The target was bL21, a protein of the bacterial large ribosomal subunit. The site lay mostly on its β-strands, which offered a nanobody a mix of hydrophobic side chains, charged groups and exposed backbone.

Target sequence: MYAVVVTGGKQYKVTEGDVLFVEKLDAEVDAAIELDNVLAISKDNGEFVVGKPVVEGAKVTAKVLKQGKAKKVVVFKYKPKKHYRKKQGHRQPYTKIQIEKINA

Starting nanobody: QVQLVETGGGLVQAGGSLRLSCAASGNISNIFIMGWFRQAPGKQRELVAAILRDGGTSYADSVKGRFTISRDNTKGSVYLQMNSLKPEDTAVYYCAALSEETEGKVDNYWGRGTQVTVSS

Computed backbone of the complex, before any changes:
């Protein structure tokens, strides 16, 4: 059984027990959350349901494991006209979640 | 990268049939869902039919019993047999594919669409 869900503008194929790193969610560590933007579900009994645009009544529950930021990425750039060297560091906020249950 | 090319659209009389084909090329090994959407003028794009790699299917209620989706996994092709066509089926039909990437992420791919016009 798997679902296709949208969170943070991105789509994920998920099964129960999966650990994902998604765009930051406003939830505390250990909180239970619901991903209610479910686009499709493939059930173990062979049923396949696709949303219009979402599968109504479907919910994916998850537990927040961590609120964090991705490792610092340093970008080296060179601009010939100004002849300078720029280091760009940026860290993307993320929420680490574990999928608990797919309720169809 | 995946490219989708639709063929088989055209003009048909009500009650007639058409068969749409969609050829997928590029890195097709990670595609796990393929399907057809349609968009009539002034309306939102809506699902018509979708098919899993293992053959499971889902249809919009408005096309059940009239349309049949099928898939050739070795060619990366998906087909839509449209029977008993109605003027309400007039739309641009788009092939779509979902590809599984790393860490559970999914990418969407869309074809350019093919026009289906059903005259009364």
């Amino acid at each position: 059984m798997y679902a296709v869900v949208v969170t943070g503008g991105k789509q994920y194929k998920v099964t129960e027990g999966d650990v994902l790193f998604v765009e930051k969610l406003d939830a505390e560590v250990d909180a239970a959350i619901e991903l209610d933007n479910v686009l499709a579900i493939s059930k173990d009994n062979g049923e396949f349901v696709v949303g219009k645009p979402v599968v109504e009544g479907a919910k994916v529950t998850a537990k927040v494991l961590k609120q964090g930021k991705a490792k610092k990425v340093v970008v080296f750039k060179y601009k010939p006209k100004k002849h300078y060297r720029k280091k760009q560091g940026h860290r993307q906020p993320y929420t680490k979640i574990q999928i608990e249950k797919i309720n169809a | 990268q995946v490219q989708l090319v639709e063929t088989g659209g055209g003009l048909v009389q009500a009650g007639g049939s058409l068969r749409l084909s969609c050829a997928a090329s590029g890195n097709i090994s990670n595609i796990f869902i393929m399907g057809w959407f349609r968009q009539a003028p002034g309306k939102q794009r809506e699902l018509v039919a979708a098919i899993l790699r293992d053959g499971g299917t889902s249809y919009a209620d408005s096309v059940k019993g009239r349309f049949t989706i099928s898939r050739d996994n070795t060619k990366g092709s998906v087909y839509l047999q449209m029977n008993s066509l109605k003027p309400e089926d007039t739309a641009v039909y788009y092939c779509a594919a979902l590809s599984e990437e790393t860490e559970g992420k999914v990418d969407n791919y869309w074809g350019r669409g093919t026009q289906v016009t059903v005259s009364s």

Nothing was tested at the bench, so all structures and effects on binding here are model predictions. Numbering is sequential along each chain and follows no antibody scheme.

At the start, the nanobody's Ile33, Ala50, Leu52 and Ser58 gathered around target Phe48, while framework Leu47 rested on target Val50. Phe32 in CDR1 and Leu98 in CDR3 both met target Val4. Further along, CDR3 made backbone hydrogen bonds to target Gln11 and Lys13, and its Glu100 formed a salt bridge with that lysine. Each mutant was built on and compared with the current lead, meaning the best design up to that point. All swaps were in the nanobody.

The first mutant combined Ala50→Ser and Ser58→Asp, at two CDR2 positions that lay against target Phe48. It was computed to be strongly unfavorable, and the complex could not be modelled reliably. Added polarity beside an aromatic ring may have been costly, since hydroxyl and carboxylate groups give up water reluctantly, but neither swap could be blamed alone.

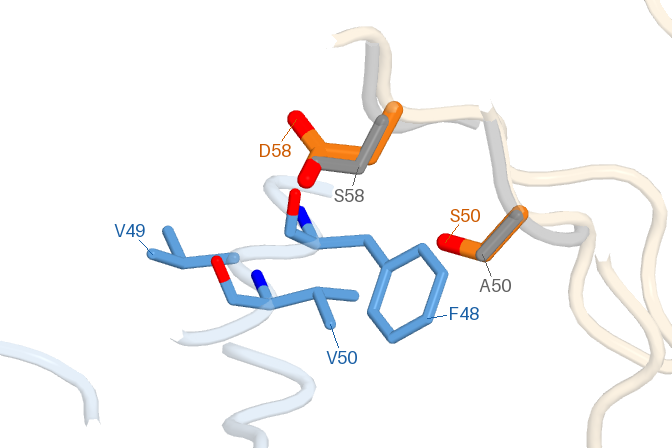
Ala50→Ser and Ser58→Asp laid onto the earlier pose near target Phe48, Val49 and Val50, with old side chains gray, new ones orange and target residues blue. In every panel, a dashed line is a polar contact in that particular model; the text counts only contacts that most of the models share.

Lys105→Glu reversed a charge in CDR3, where the lysine leaned on target Tyr12 close to the equally positive target Lys10. The swap was computed to be unfavorable. Glutamate kept the tyrosine contact and gained a salt bridge to Lys10, so the contacts did not explain the loss. Exposed salt bridges often contribute little, because water already satisfies both charges.

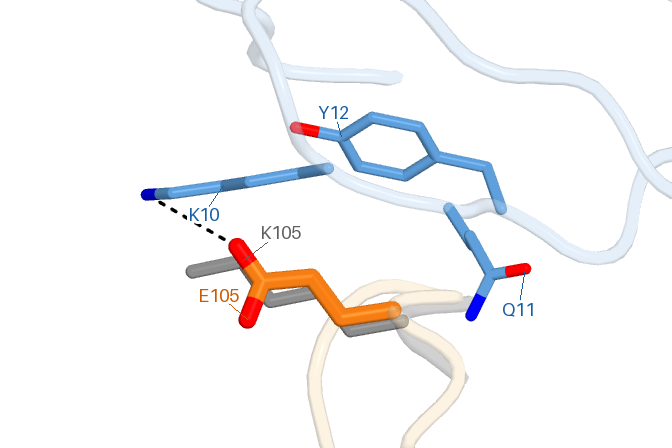
Lys105→Glu beside target Lys10, Gln11 and Tyr12.

In CDR2, Leu52→Lys replaced one of the side chains touching target Phe48. This was computed to be favorable, and the mutant became the current lead. Lysine stayed against the ring and added a hydrogen bond to target Ser42. Its hydrocarbon stem probably stood in for leucine while its amine reached a polar partner at the edge of the patch.

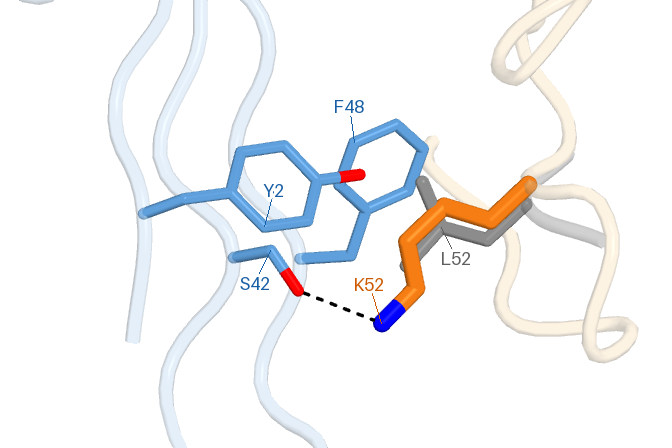
Leu52→Lys with target Tyr2, Ser42 and Phe48.

Next came Phe32→Trp with Ile51→Thr. The CDR1 phenylalanine sat against target Tyr2, Val4 and Lys13, whereas the CDR2 isoleucine only grazed target Phe48. The computed effect was strongly unfavorable, and no trustworthy binding geometry emerged. The indole may have been too large, or threonine may have weakened the packing beneath CDR2.

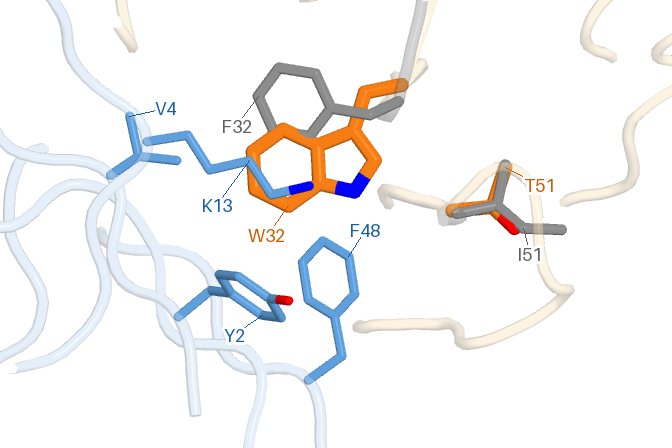
Phe32→Trp and Ile51→Thr with target Tyr2, Val4, Lys13 and Phe48.

Thr57→Tyr put a ring at a CDR2 position that hardly reached target Phe48. It was computed to be neutral and was not kept. Tyrosine made equally marginal contact, suggesting that extra bulk here had little to engage.

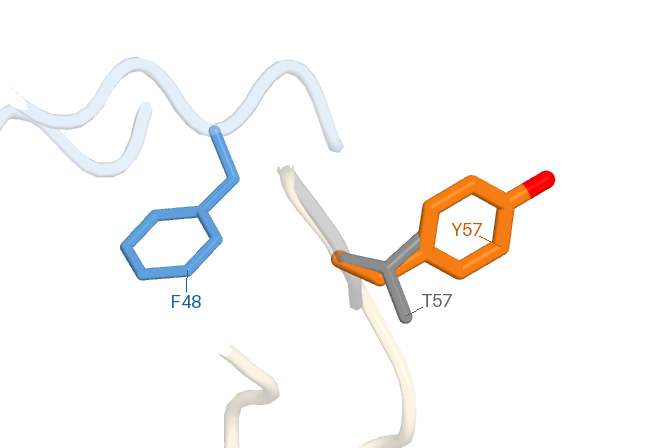
Thr57→Tyr near target Phe48.

Another mutant paired Lys105→Glu with Asn108→Glu in CDR3. The lysine lay on target Tyr12 near Lys10, and the asparagine hydrogen-bonded to target Gln11. Together the swaps were computed to be unfavorable. Glu105 again formed its salt bridge, and Glu108 preserved a bond to Gln11. No lost contact accounted for the result, although it echoed that of Glu105 alone.

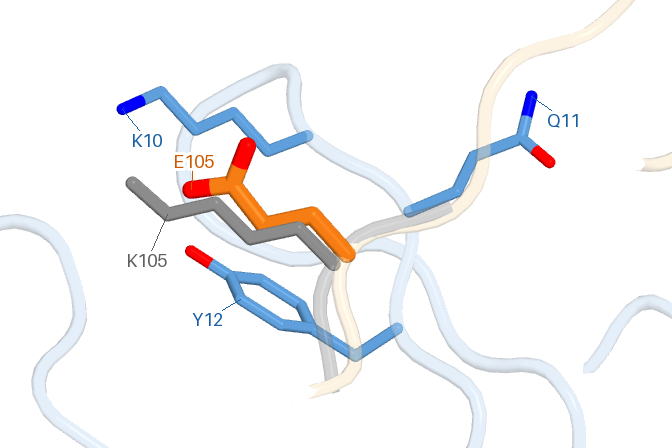
Lys105→Glu from the double mutant, with target Lys10, Gln11 and Tyr12.

Ile51→Val was then tried with Gly104→Tyr. The isoleucine just brushed target Phe48, and the CDR3 glycine bonded backbone to backbone with target Lys13. The pair was computed to be favorable, so both swaps joined Lys52 in the current lead. Val51 remained peripheral, while Tyr104 kept the backbone bond and spread over target Tyr12, Asp18 and Leu20. Covering surface that glycine could not reach was a plausible source of the gain, though the swaps were never separated.

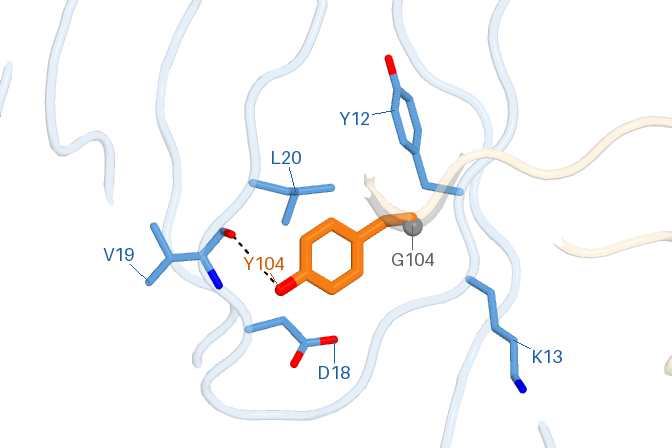
Gly104→Tyr among target Tyr12, Lys13, Asp18, Val19 and Leu20.

Ser58→Phe removed a hydroxyl that hydrogen-bonded to the backbone of target Phe48 in the current lead, where the serine also touched that residue and target Val50. Computed binding was essentially unchanged, and serine stayed. The new ring contacted target Phe48, Val49, Val50 and Lys52, and nanobody Asp61 gained a salt bridge to that target lysine. The broader contact may only have repaid the lost hydrogen bond.

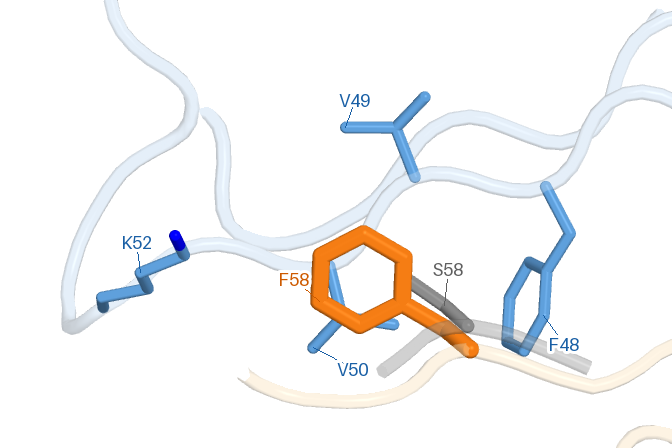
Ser58→Phe with target Phe48, Val49, Val50 and Lys52.

Back in CDR3, Tyr104→His came with Asn108→Ile. The tyrosine had covered target Tyr12, Asp18 and Leu20, and the asparagine had bonded to target Gln11. This mutant was computed to be favorable and took over as the current lead. His104 gave up Tyr12, kept the other contacts and added a further hydrogen bond to the backbone of target Lys13. Ile108 rested against Gln11 without a hydrogen bond. Either the histidine's new bond or nonpolar contact along the glutamine could have helped, and this mutant alone could not distinguish them.

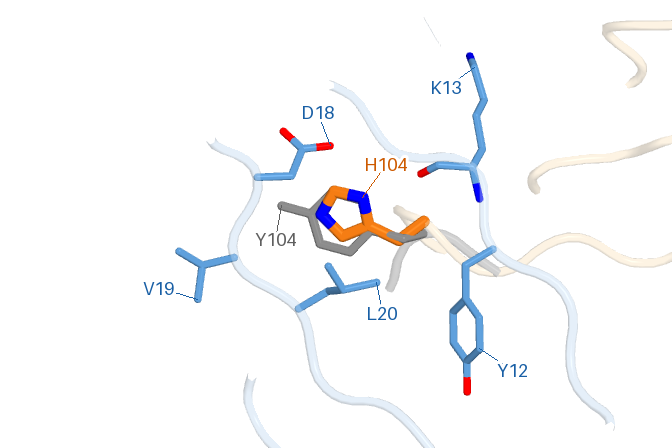
Tyr104→His with target Tyr12, Lys13, Asp18, Val19 and Leu20.

Val51→Ala and Val106→Leu shrank one valine and enlarged another. Val51 scarcely met target Phe48, but Val106 in CDR3 lay across target Gln11, Tyr12 and Lys13, with a backbone bond to Gln11. The outcome was computed to be strongly unfavorable. Leu106 retained those contacts and reached target Val4, and His104 gained a bond to target Asp18. However, Glu100 stopped packing against target Lys13, and Lys105 came close to target Lys10. Leucine may have displaced its neighbors, or alanine may have left CDR2 poorly supported.

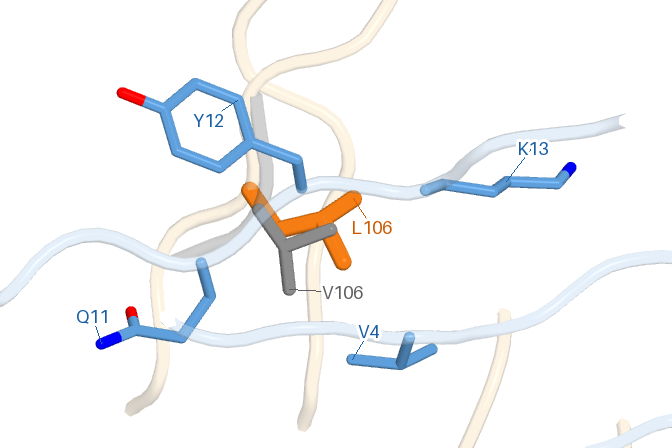
Val106→Leu with target Val4, Gln11, Tyr12 and Lys13.

Ser58→Asn was combined with His104→Tyr. The serine touched target Phe48 and bonded to its backbone, while the histidine contacted target Lys13, Asp18 and Leu20. The computed result was a tie, leaving the current lead in place. Asn58 bonded to the backbones of target Phe48 and Val50 and touched Val49, and nanobody Ala50 also reached target Val50. Tyr104 lacked histidine's extra bond to Lys13. These differences were perhaps individually small, or they cancelled.

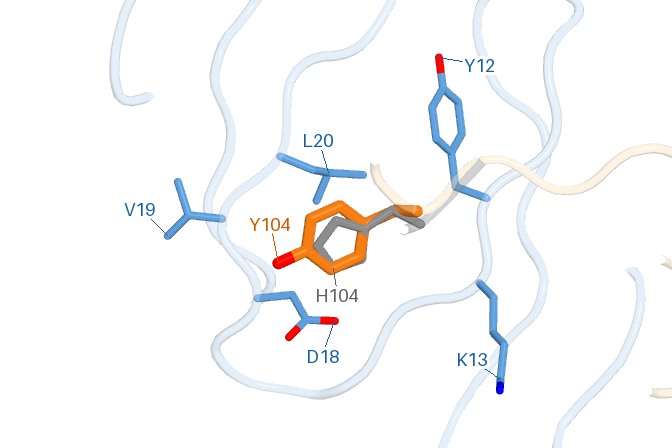
His104→Tyr from the double mutant, with target Tyr12, Lys13, Asp18, Val19 and Leu20.

The next mutant carried Phe32→Trp and Lys105→Asp, altering the ring on target Tyr2, Val4 and Lys13 and the lysine on target Tyr12. It was computed to be highly unfavorable. Trp32 lost Tyr2, and Asp105 only skimmed target Gln11 and Tyr12. Nanobody Glu100 and Val106 both lost their packing against Lys13, although His104 gained a bond to target Asp18. The larger ring may have disturbed the arrangement around Lys13, and aspartate seemed too short to replace lysine's stem.

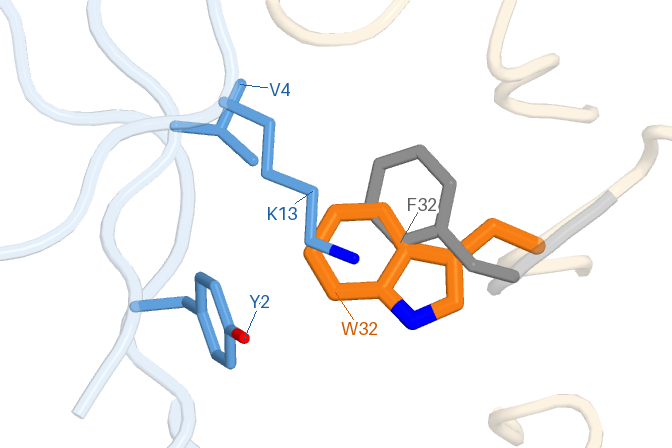
Phe32→Trp beside target Tyr2, Val4 and Lys13.

His104→Tyr was also tested alone, replacing the residue that lay on target Asp18 and Leu20 and bonded to the Lys13 backbone. It was computed to be neutral, so histidine remained. Tyrosine kept the backbone pairing, lost the extra hydrogen bond and added contact with target Val19. Elsewhere, nanobody Ala50 met target Val50, and Lys105 approached target Lys10. Since the two rings performed alike, the earlier gain from Tyr104→His with Asn108→Ile probably came mainly from the isoleucine.

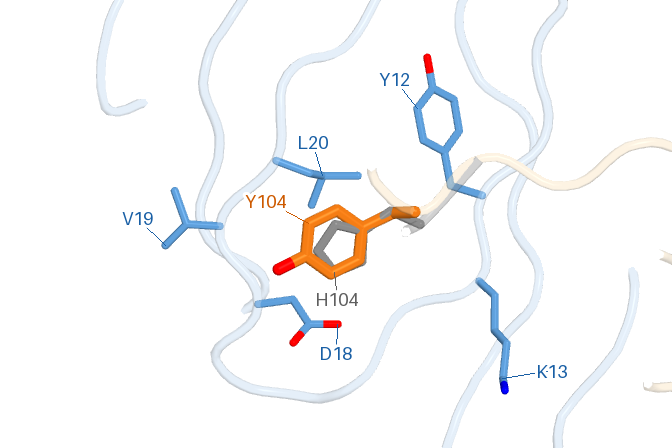
His104→Tyr alone, with target Tyr12, Lys13, Asp18, Val19 and Leu20.

Lys52→Phe and Lys105→Tyr made two nanobody lysines aromatic. The first had touched target Phe48 and bonded to Ser42, and the second had rested on target Tyr12. This combination was computed to be unfavorable. Phe52 contacted target Gly46 and Phe48 but lost the serine bond, while Tyr105 kept Tyr12 and bonded to the backbone of target Phe21. Losing the Ser42 bond was a reasonable explanation, given lysine's advantage over leucine, but Tyr105 could have contributed.

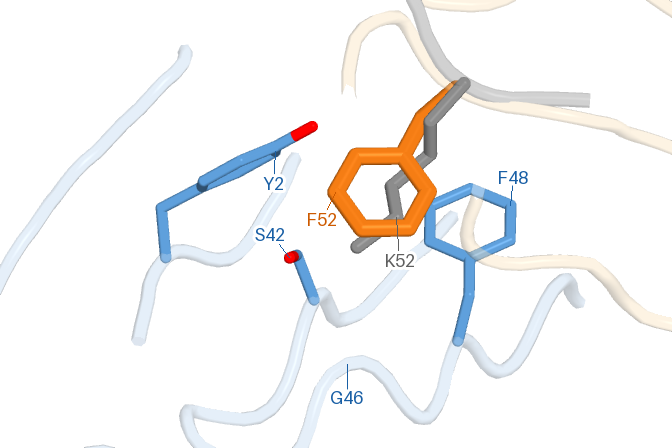
Lys52→Phe with target Tyr2, Ser42, Gly46 and Phe48.

Ile33→Glu and Lys105→Met changed a CDR1 contact with target Phe48 and a CDR3 contact with target Tyr12. Their joint effect was computed to be strongly unfavorable. Glu33 still touched Phe48 and bonded to target Tyr2, Met105 lay against target Lys10 and Tyr12, and nanobody Phe37 reached target Val50. Meanwhile, Phe32 and Leu98 both came off target Val4, and nanobody Lys52 came off Phe48. A carboxylate in this hydrophobic cluster may have unsettled it, though methionine's share was unknown.

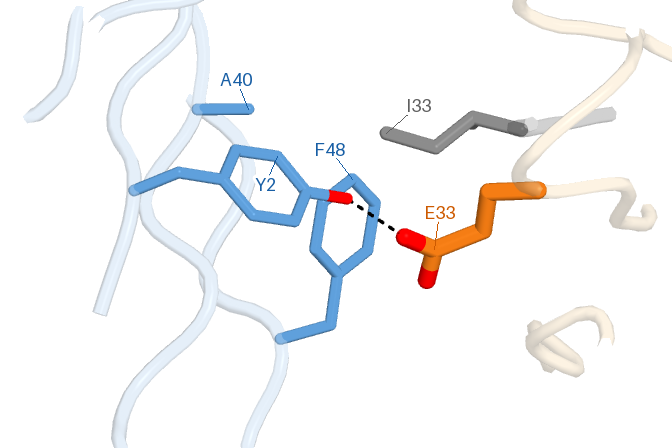
Ile33→Glu with target Tyr2, Ala40 and Phe48.

Phe32→Trp with Ala50→Tyr enlarged both the ring on target Tyr2, Val4 and Lys13 and the methyl group on target Phe48. The mutant was computed to be very unfavorable, with no dependable placement on the target. Crowding at either position was plausible. All three Trp32 mutants had fared badly, which cast suspicion on tryptophan, although each carried a second swap.

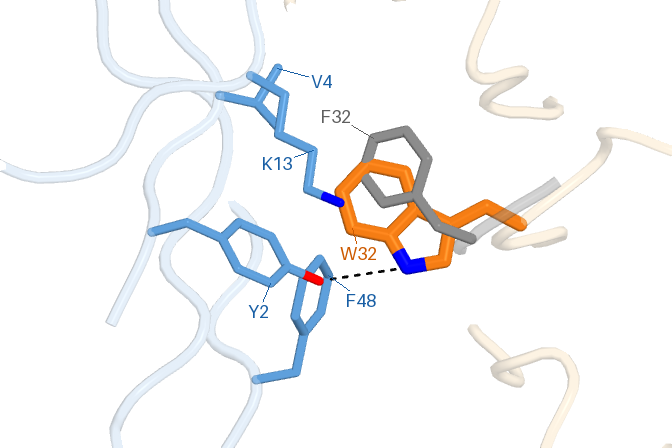
Phe32→Trp with target Tyr2, Val4, Lys13 and Phe48.

Gly56→Asn added a side chain where CDR2 made only glancing contact with target Phe48. The computed effect was negligible, and glycine was retained. Asparagine formed a hydrogen bond to the backbone of target Gly46, which at the rim of the interface may have been worth no more than a bond to water.

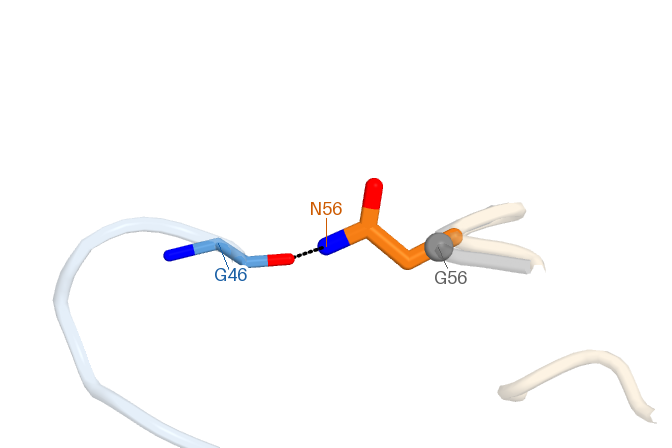
Gly56→Asn near target Gly46.

Ile33→Trp and Leu98→Tyr put aromatics in place of the aliphatic residues touching target Phe48 and Val4, respectively. The swaps were computed to be strongly unfavorable. Trp33 reached target Ala40 and Val50 as well as Phe48, but Tyr98 made only faint contact with target Val4 and Leu39. The bigger rings probably fitted less well, with the new contacts failing to make up for looser packing at Val4.

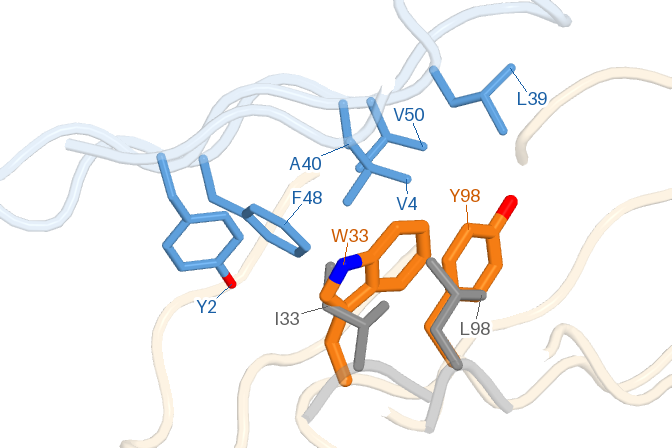
Ile33→Trp and Leu98→Tyr with target Tyr2, Val4, Leu39, Ala40, Phe48 and Val50.

In CDR2, Lys52→Met accompanied Thr57→Trp. The lysine bonded to target Ser42 and lay on Phe48, which the threonine hardly met. The pair was computed to be unfavorable. Met52 touched target Tyr2, Ser42 and Phe48 without the hydrogen bond, Trp57 stayed marginal, and nanobody Ser58 lost its bond to the Phe48 backbone. This again suggested a role for lysine's amine, although tryptophan may also have shifted the loop.

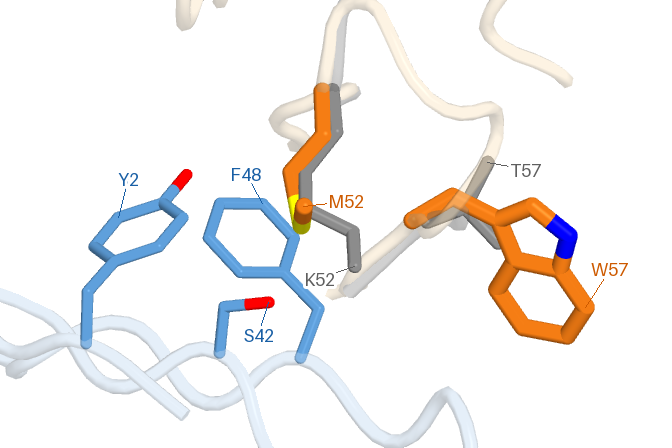
Lys52→Met and Thr57→Trp with target Tyr2, Ser42 and Phe48.

The best design overall carried Ile51→Val, Leu52→Lys, Gly104→His and Asn108→Ile. It was computed to be far more favorable than the starting nanobody, and its interface was predicted with confidence.

Final sequence: QVQLVETGGGLVQAGGSLRLSCAASGNISNIFIMGWFRQAPGKQRELVAAVKRDGGTSYADSVKGRFTISRDNTKGSVYLQMNSLKPEDTAVYYCAALSEETEHKVDIYWGRGTQVTVSS

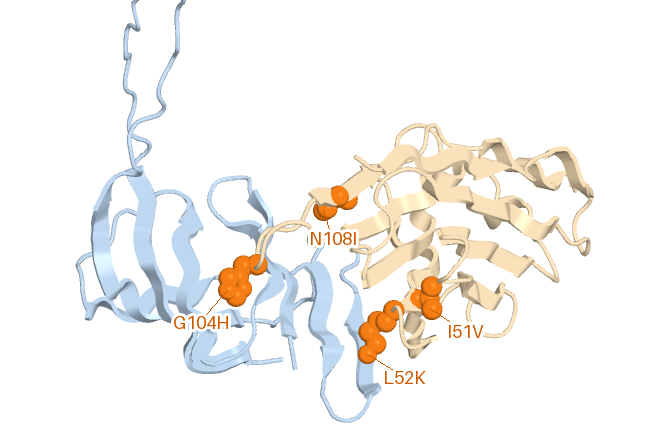
The whole final complex, with the target pale blue, the nanobody pale orange and the side chains that differ from the start as orange spheres.

For a binder to this face of bL21, the predictions favored a close-fitting, mostly hydrophobic surface over target Phe48, Val4 and Val50, supplied here by Phe32, Ile33, Leu47, Ala50 and Leu98. At its edge they preferred lysine at nanobody position 52, with a stem to lie on Phe48 and a tip to bond with target Ser42. Position 58 accepted serine, phenylalanine or, in a double mutant, asparagine, and single swaps at 56 and 57 made little difference.

Along CDR3, the predictions favored backbone pairing with target Gln11 and Lys13, with Val106 and Glu100 kept against that lysine. The best-ranked designs had histidine or tyrosine at 104 over target Asp18 and Leu20, lysine at 105 on target Tyr12, and isoleucine at 108 against Gln11. The predictions argued against glutamate at 105 despite its salt bridge. On the less certain evidence of double mutants, they also discouraged nonpolar replacements for nanobody Lys52, added acidic groups around target Phe48, and larger side chains at nanobody positions 32, 33, 50, 98 and 106.